Designing a minibinder against a TonB C-terminal domain-containing protein

The target is a TonB C-terminal domain-containing protein from Roseateles.

Target sequence: MNRCAIAALFAAAAVSLSAHAQTHRPFTPQTLRGELVVQQSPDVTLNGKAARMAPGARLRSDAHMLLPPGSVAGQKLTVHYTLDPNGLLMDVWVLNSAELANKTWPRTAQEAATWAFDPATQTWLKR

Starting binder sequence: SEKFFLKIFEKHKEVIKSFSEDQKKLLKLLKELYEEAVKKGNKKLIEYLEWAMEYFVKNPDLDVEELKEDILQGVDFYEKAAQ

Folding the sequences together gives this model.
């Protein structure tokens, strides 16, 4: 949306380092981190195990654009994801550089239930 | 281009008939963007919009404004990549 244009404007006026910074998206405490490979939609592997995308599941790029899952088939992606009540993937985001730099994120539902989340800073406190 | 729209409408005609005003507006917008992409020969954008239109009609219960914003991010990306 306007973030690239705003960053380009400020980078032109300042050191260009800020022009390449990506923005950390606001995830929920139900959001987990994992490694995804799209096989043949809706079939994927999640953390090396067979999994499926729910009907209407959304895969978003590191620029937050909606991706056809087939466009990334075979690529190993570091993602944030949520699950529906049946354990199918609902929302999936390919992480950008700001999100990858945020190293402490739950990879299991047990971790997410145990750790404390601050939604304003998008940080977790392990327990 | 026109054959693609005929295929989508024929395959999903009952769903499209039941579209809300907002869903019809989004479908019209996507059609216009697709026709512009065809006119400009932006093959990547054409492929994206063909997928996005089928995705939209297959998932009529999704929030229309969220879906529009998601798709328009992809349209912007492929329009800029063609420059």

All structures and binding outcomes here are computed predictions, not measurements.

In the starting binder's fourth helix, Gly74 grazes target Met65 and Phe77 rests against it. Is G74N+F77H worth pursuing? Yes, it is predicted to bind far better, and it becomes the reference, the design on which further variants are built. Both new residues contact Met65, and Asn74 hydrogen-bonds to the backbone of target Leu66, although binder Tyr48 and Tyr55 lose some contacts. The added bond may anchor the helix, but the two substitutions cannot be credited separately.

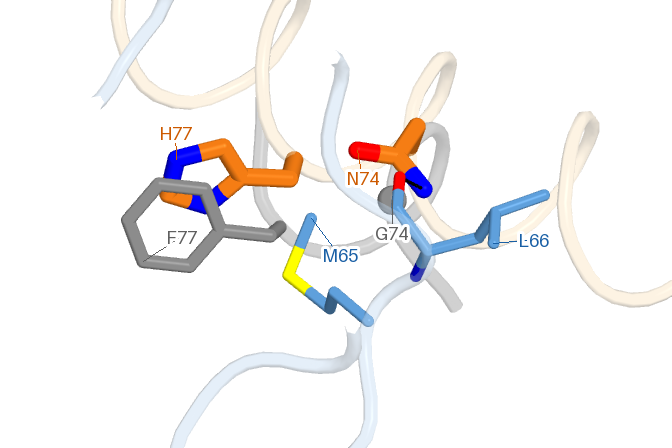
G74N+F77H beside target Met65 and Leu66, with old side chains gray, new ones orange and target residues blue. In every panel, a dashed line is a polar contact in that particular model; the text counts only contacts that most of the models share.

Binder Tyr48, in the third helix, lies against target Pro68, and binder His77 against target Met65. Does Y48I+H77F enhance binding? No, it sharply reduces predicted binding. Phe77 still meets Met65, but Ile48 hardly reaches Pro68, and binder Trp51 loses target Leu67. An aromatic ring at 48 probably covers the proline better than a branched chain can.

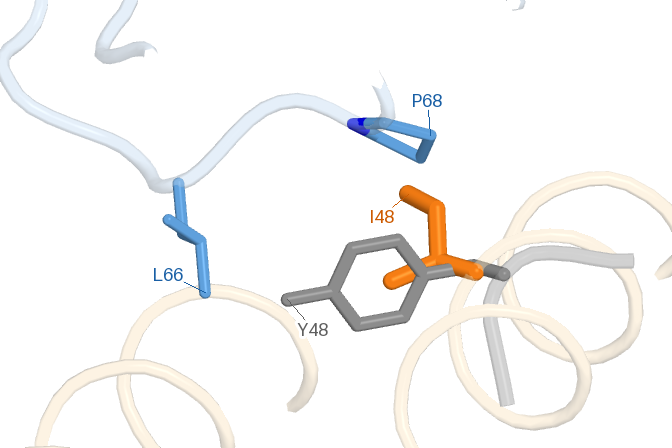
Y48I beside target Leu66 and Pro68.

Binder Tyr55 and Asn74 hydrogen-bond to the target backbone at Gly56 and Leu66, respectively. What does Y55N+N74Y do to the interaction? It loosens the modelled interaction greatly, leaving no reliable binding arrangement. Asparagine may be too short at 55, and tyrosine too bulky at 74.

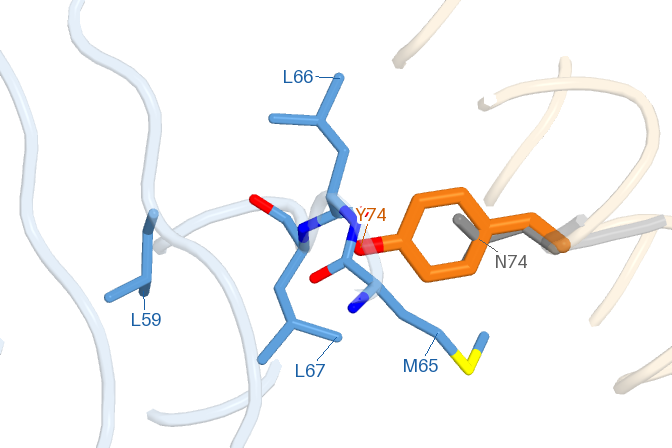
N74Y overlaid on the reference pose, with target Leu59, Met65, Leu66 and Leu67.

Binder Tyr55 also lies against target Gly56, while binder Gln73 touches target Met65. Does Y55E+Q73I help or harm? It harms predicted binding badly, and the binder cannot be placed with confidence. Trading a ring for a charge beside the target backbone could be costly, though Ile73 may contribute.

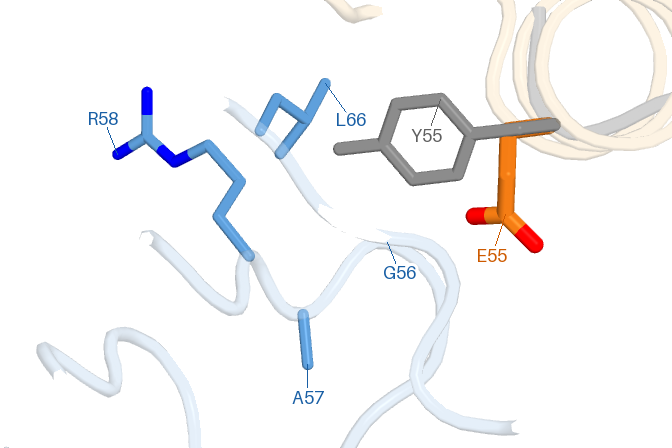
Y55E overlaid on the reference pose, with target Gly56, Ala57, Arg58 and Leu66.

From the third helix, binder Trp51 spans target Leu66, Leu67, Pro68 and Pro69, while the binder's own Leu67 just brushes target Leu66. Is W51G+L67I worth pursuing? No, it is expected to bind far worse, and no dependable pose emerges. Glycine removes a broad nonpolar surface and may also weaken the helix.

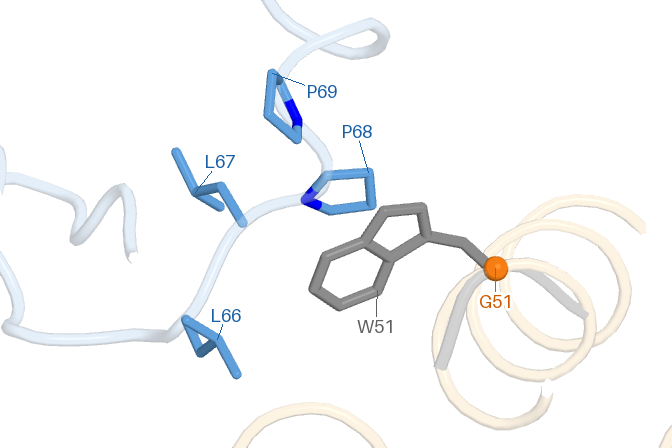
W51G overlaid on the reference pose, with target Leu66, Leu67, Pro68 and Pro69.

Asn59, in a binder loop, hydrogen-bonds to the backbone of target Gly56, and binder His77 contacts target Met65. Does N59Y+H77M enhance binding? No, computed binding falls steeply. The binder shifts, bringing Tyr59 against target Asn86 and Met77 against target Pro68. The original residues may help hold it in register.

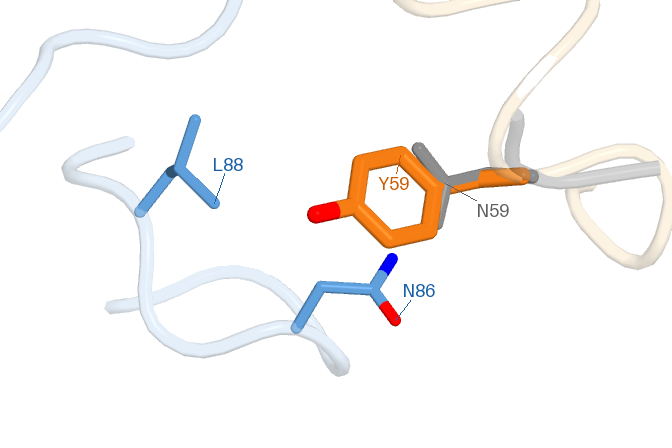
N59Y near target Asn86 and Leu88, with the old binder overlaid on the new pose.

Binder Lys3 and Phe56, in the first and third helices, make no lasting target contact. What does K3E+F56H do to the interaction? It loosens it in the prediction. Neither new residue engages the target, so the contacts do not explain the loss.

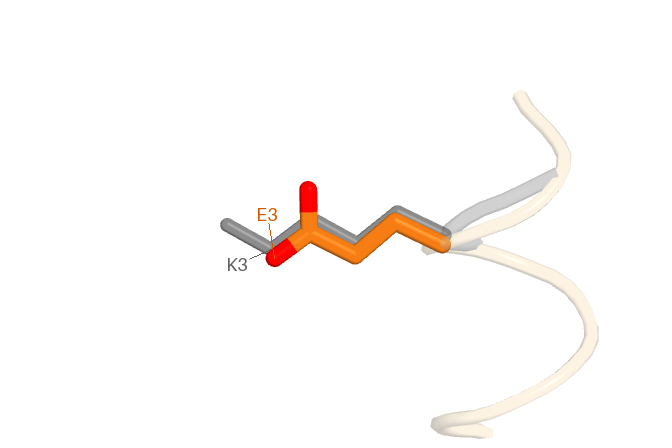
K3E, with the old binder overlaid on the new pose and no target residue near enough to draw.

Binder Leu67 skims target Leu66, whose backbone bonds to binder Asn74. Does L67K+N74R help or harm? It does great harm to predicted binding, and the binder's position becomes uncertain. Long, positively charged side chains probably fit poorly against this nonpolar stretch of target loop.

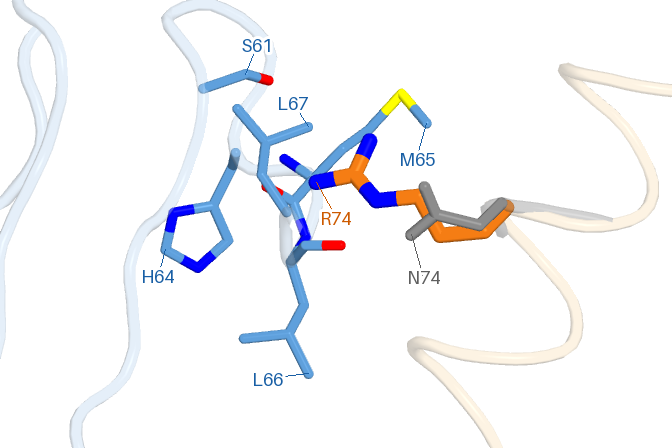
N74R overlaid on the reference pose, with target Ser61, His64, Met65, Leu66 and Leu67.

Binder Tyr48 rests on target Pro68, while Glu69 in the binder's fourth helix has no stable partner on the target. Is Y48F+E69R worth pursuing? Yes, it is predicted to bind better and becomes the reference. Phe48 keeps the proline contact, Arg69 finds no partner, and binder Trp51 loses target Leu67. The hydroxyl at 48 seems dispensable, but the contacts do not account for the gain.

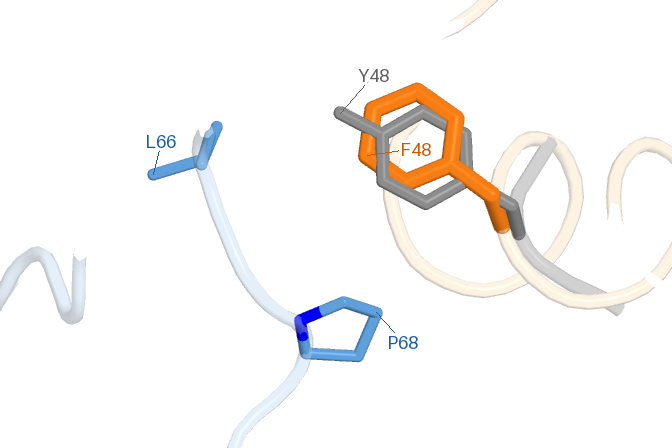
Y48F beside target Leu66 and Pro68.

Binder Phe48 now covers target Pro68, and binder Glu66 forms salt bridges with Arg58 and Arg60 on a target strand. Does F48M+E66R enhance binding? No, modelled binding is much reduced, with no trustworthy pose. Arginine at 66 would be expected to repel the target's arginines, and losing the ring at 48 may add to the cost.

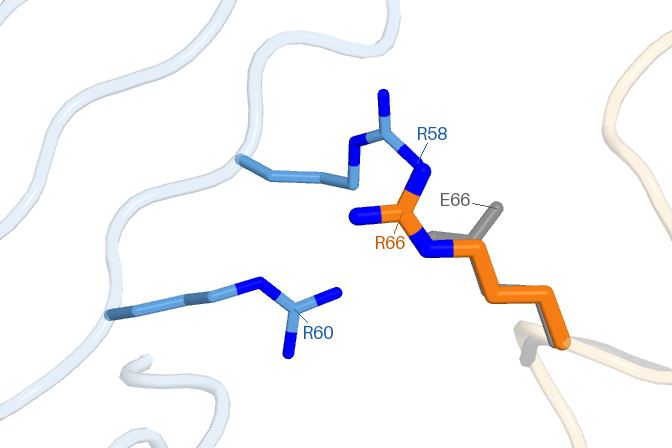
E66R overlaid on the reference pose, with target Arg58 and Arg60.

Consider again the bonds from binder Tyr55 and Asn74 to the backbone of target Gly56 and Leu66. What does Y55F+N74E do to the interaction? It is predicted to loosen it greatly. Phe55 touches Gly56 without the hydrogen bond. Glu74 keeps a bond to Leu66 and contacts both it and target Met65, while binder Glu66 loses its bridge to target Arg60. The missing hydroxyl, a charge beside nonpolar residues, or both could be responsible.

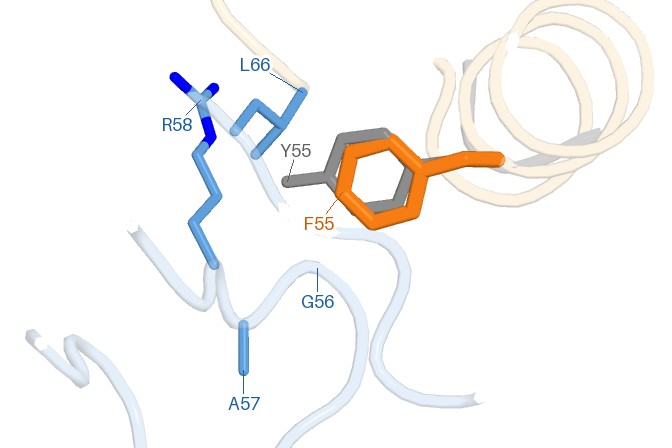
Y55F beside target Gly56, Ala57, Arg58 and Leu66.

Binder Lys3 sits away from the target, and binder His77 leans on target Met65. Does K3E+H77Y help or harm? Neither, really: predicted binding is about the same, and the reference stays. Glu3 remains out of contact and Tyr77 still meets Met65, so another ring seems acceptable there. This also hints that F56H was the costly half of K3E+F56H.

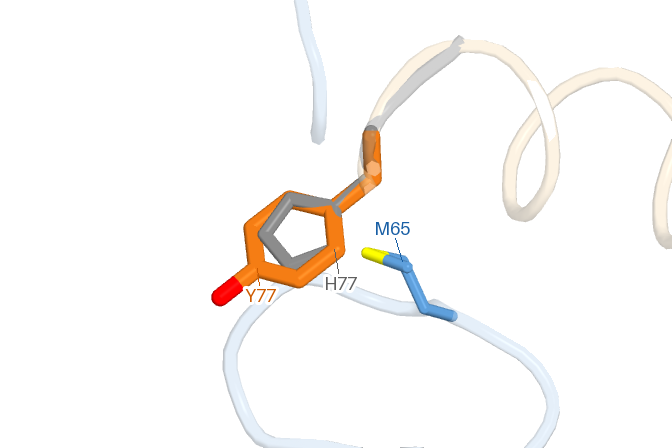
H77Y beside target Met65, with the old binder overlaid on the new pose.

Binder Asn59 bonds to target Gly56, while binder Asp70 pairs with target Arg60 and touches target Leu66. Is N59H+D70G worth pursuing? No, it is computed to bind far worse and has no settled placement. Glycine cannot form the salt bridge and may destabilize the fourth helix, while histidine may not reproduce the loop's hydrogen bond.

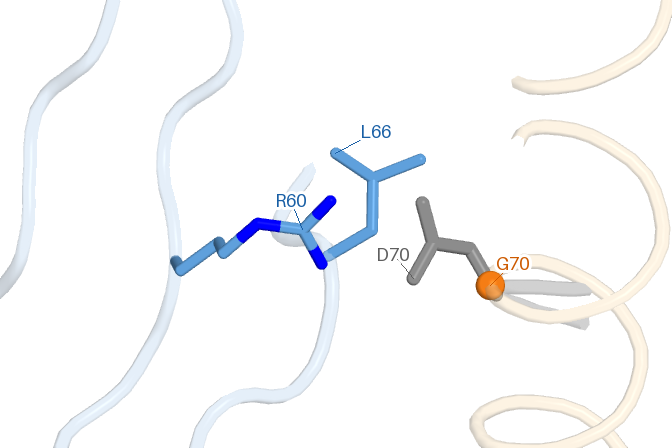
D70G overlaid on the reference pose, with target Arg60 and Leu66.

With binder Tyr55 bonded to target Gly56 and binder His77 against target Met65, does Y55F+H77Y enhance binding? No, it reduces predicted binding. Tyr77 retains Met65, and Phe55 contacts target Gly56 and Arg58 but makes no hydrogen bond. Since H77Y appears tolerated alongside K3E, the lost hydroxyl at 55 is the likelier cause.

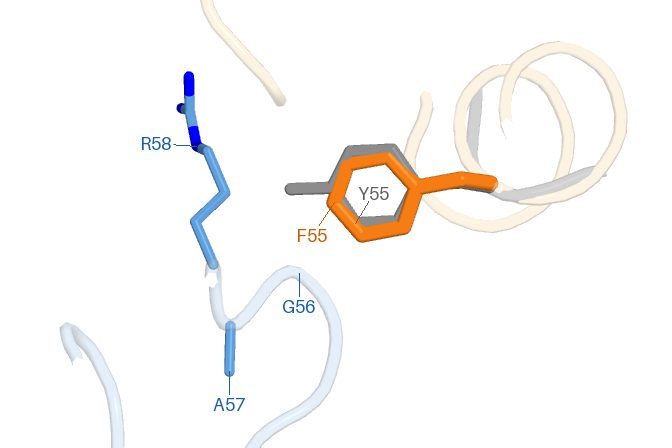
Y55F beside target Gly56, Ala57 and Arg58, with the old binder overlaid on the new pose.

Binder Asp70 bridges to target Arg60, and binder His77 covers target Met65. What does D70S+H77S do to the interaction? It greatly weakens it in the prediction, leaving the pose in doubt. Serine supplies neither a charge nor a ring, and either loss could matter.

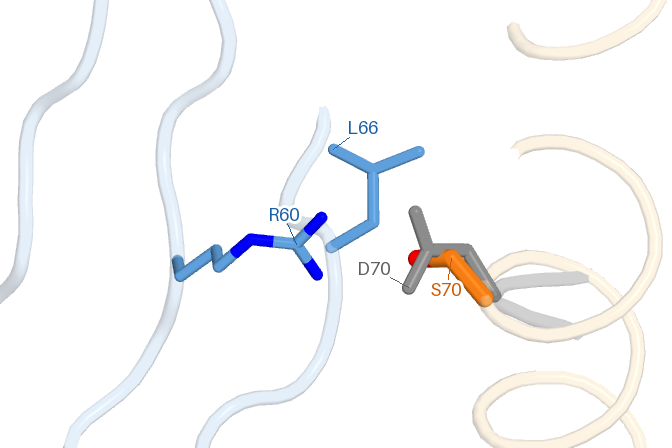
D70S overlaid on the reference pose, with target Arg60 and Leu66.

Arg69 and Tyr78, in the binder's fourth helix, have no consistent target contact. Does R69E+Y78L help or harm? Neither: expected binding is essentially unchanged, and the reference is kept. The new residues make no steady contact either. That Glu69 can return without evident cost suggests Phe48 drives the gain from Y48F+E69R, although Y78L clouds the comparison.

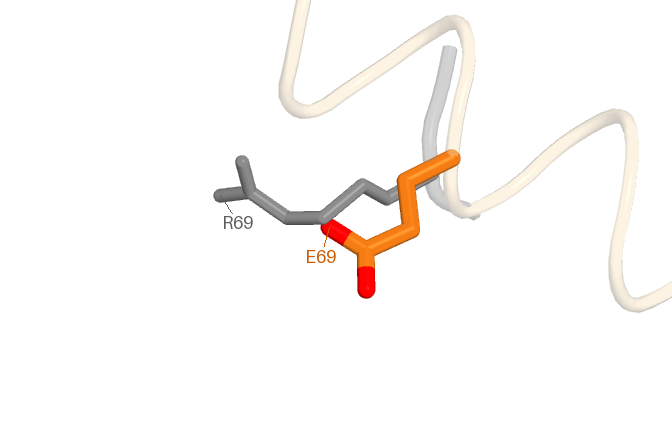
R69E, with no target residue near enough to draw.

The rings of binder Phe48 and Tyr55 lie against target Pro68 and Gly56. Is F48V+Y55K worth pursuing? No, it is predicted to bind far worse, without a convincing pose. Valine may fall short of the proline, and lysine would put a positive charge near target Arg58 in place of tyrosine's ring and hydroxyl.

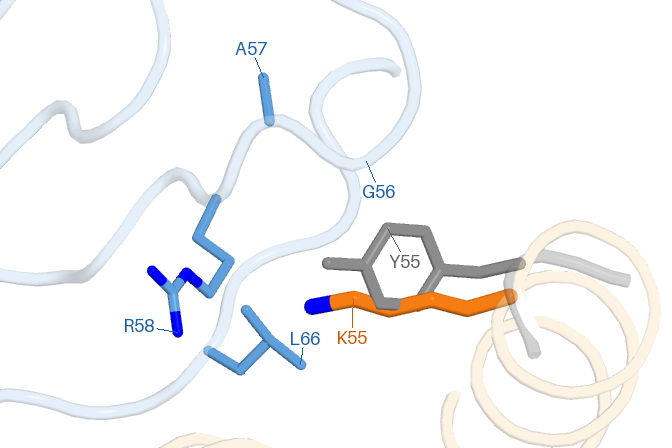
Y55K overlaid on the reference pose, with target Gly56, Ala57, Arg58 and Leu66.

The best design overall carries Y48F+E69R+G74N+F77H and is predicted to bind far better than the start, with a confidently modelled interface.

Final binder sequence: SEKFFLKIFEKHKEVIKSFSEDQKKLLKLLKELYEEAVKKGNKKLIEFLEWAMEYFVKNPDLDVEELKRDILQNVDHYEKAAQ

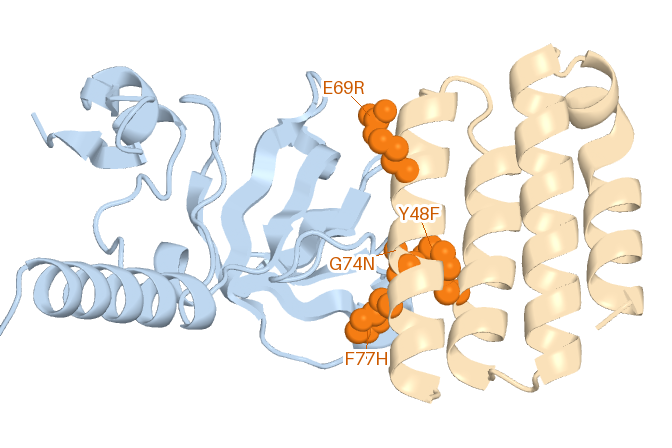
The final complex, with the target pale blue, the binder pale orange and the side chains of Y48F+E69R+G74N+F77H as orange spheres.

What, then, does this target want from a binder? Every variant pairs two substitutions, so the lessons for single positions are inferences. The predictions favor covering the target's nonpolar stretch from Met65 to Pro69 with rings: phenylalanine at binder position 48, tryptophan at 51, and histidine or tyrosine at 77, with Gln73 alongside. They favor neutral side chains that hydrogen-bond to exposed backbone, namely binder Tyr55 and Asn59 for target Gly56, and binder Asn74 for target Leu66. They also favor the binder's acidic Glu66 and Asp70 opposite target Arg58 and Arg60.

The predictions argue against removing those rings, dropping the hydroxyl at 55, enlarging residue 59, placing bulk or charge at 74, and losing the negative charge at 66 or 70. Binder positions 3, 69 and 78 appear tolerant of the changes tried, while binder Phe56 seems worth keeping even without a lasting target contact.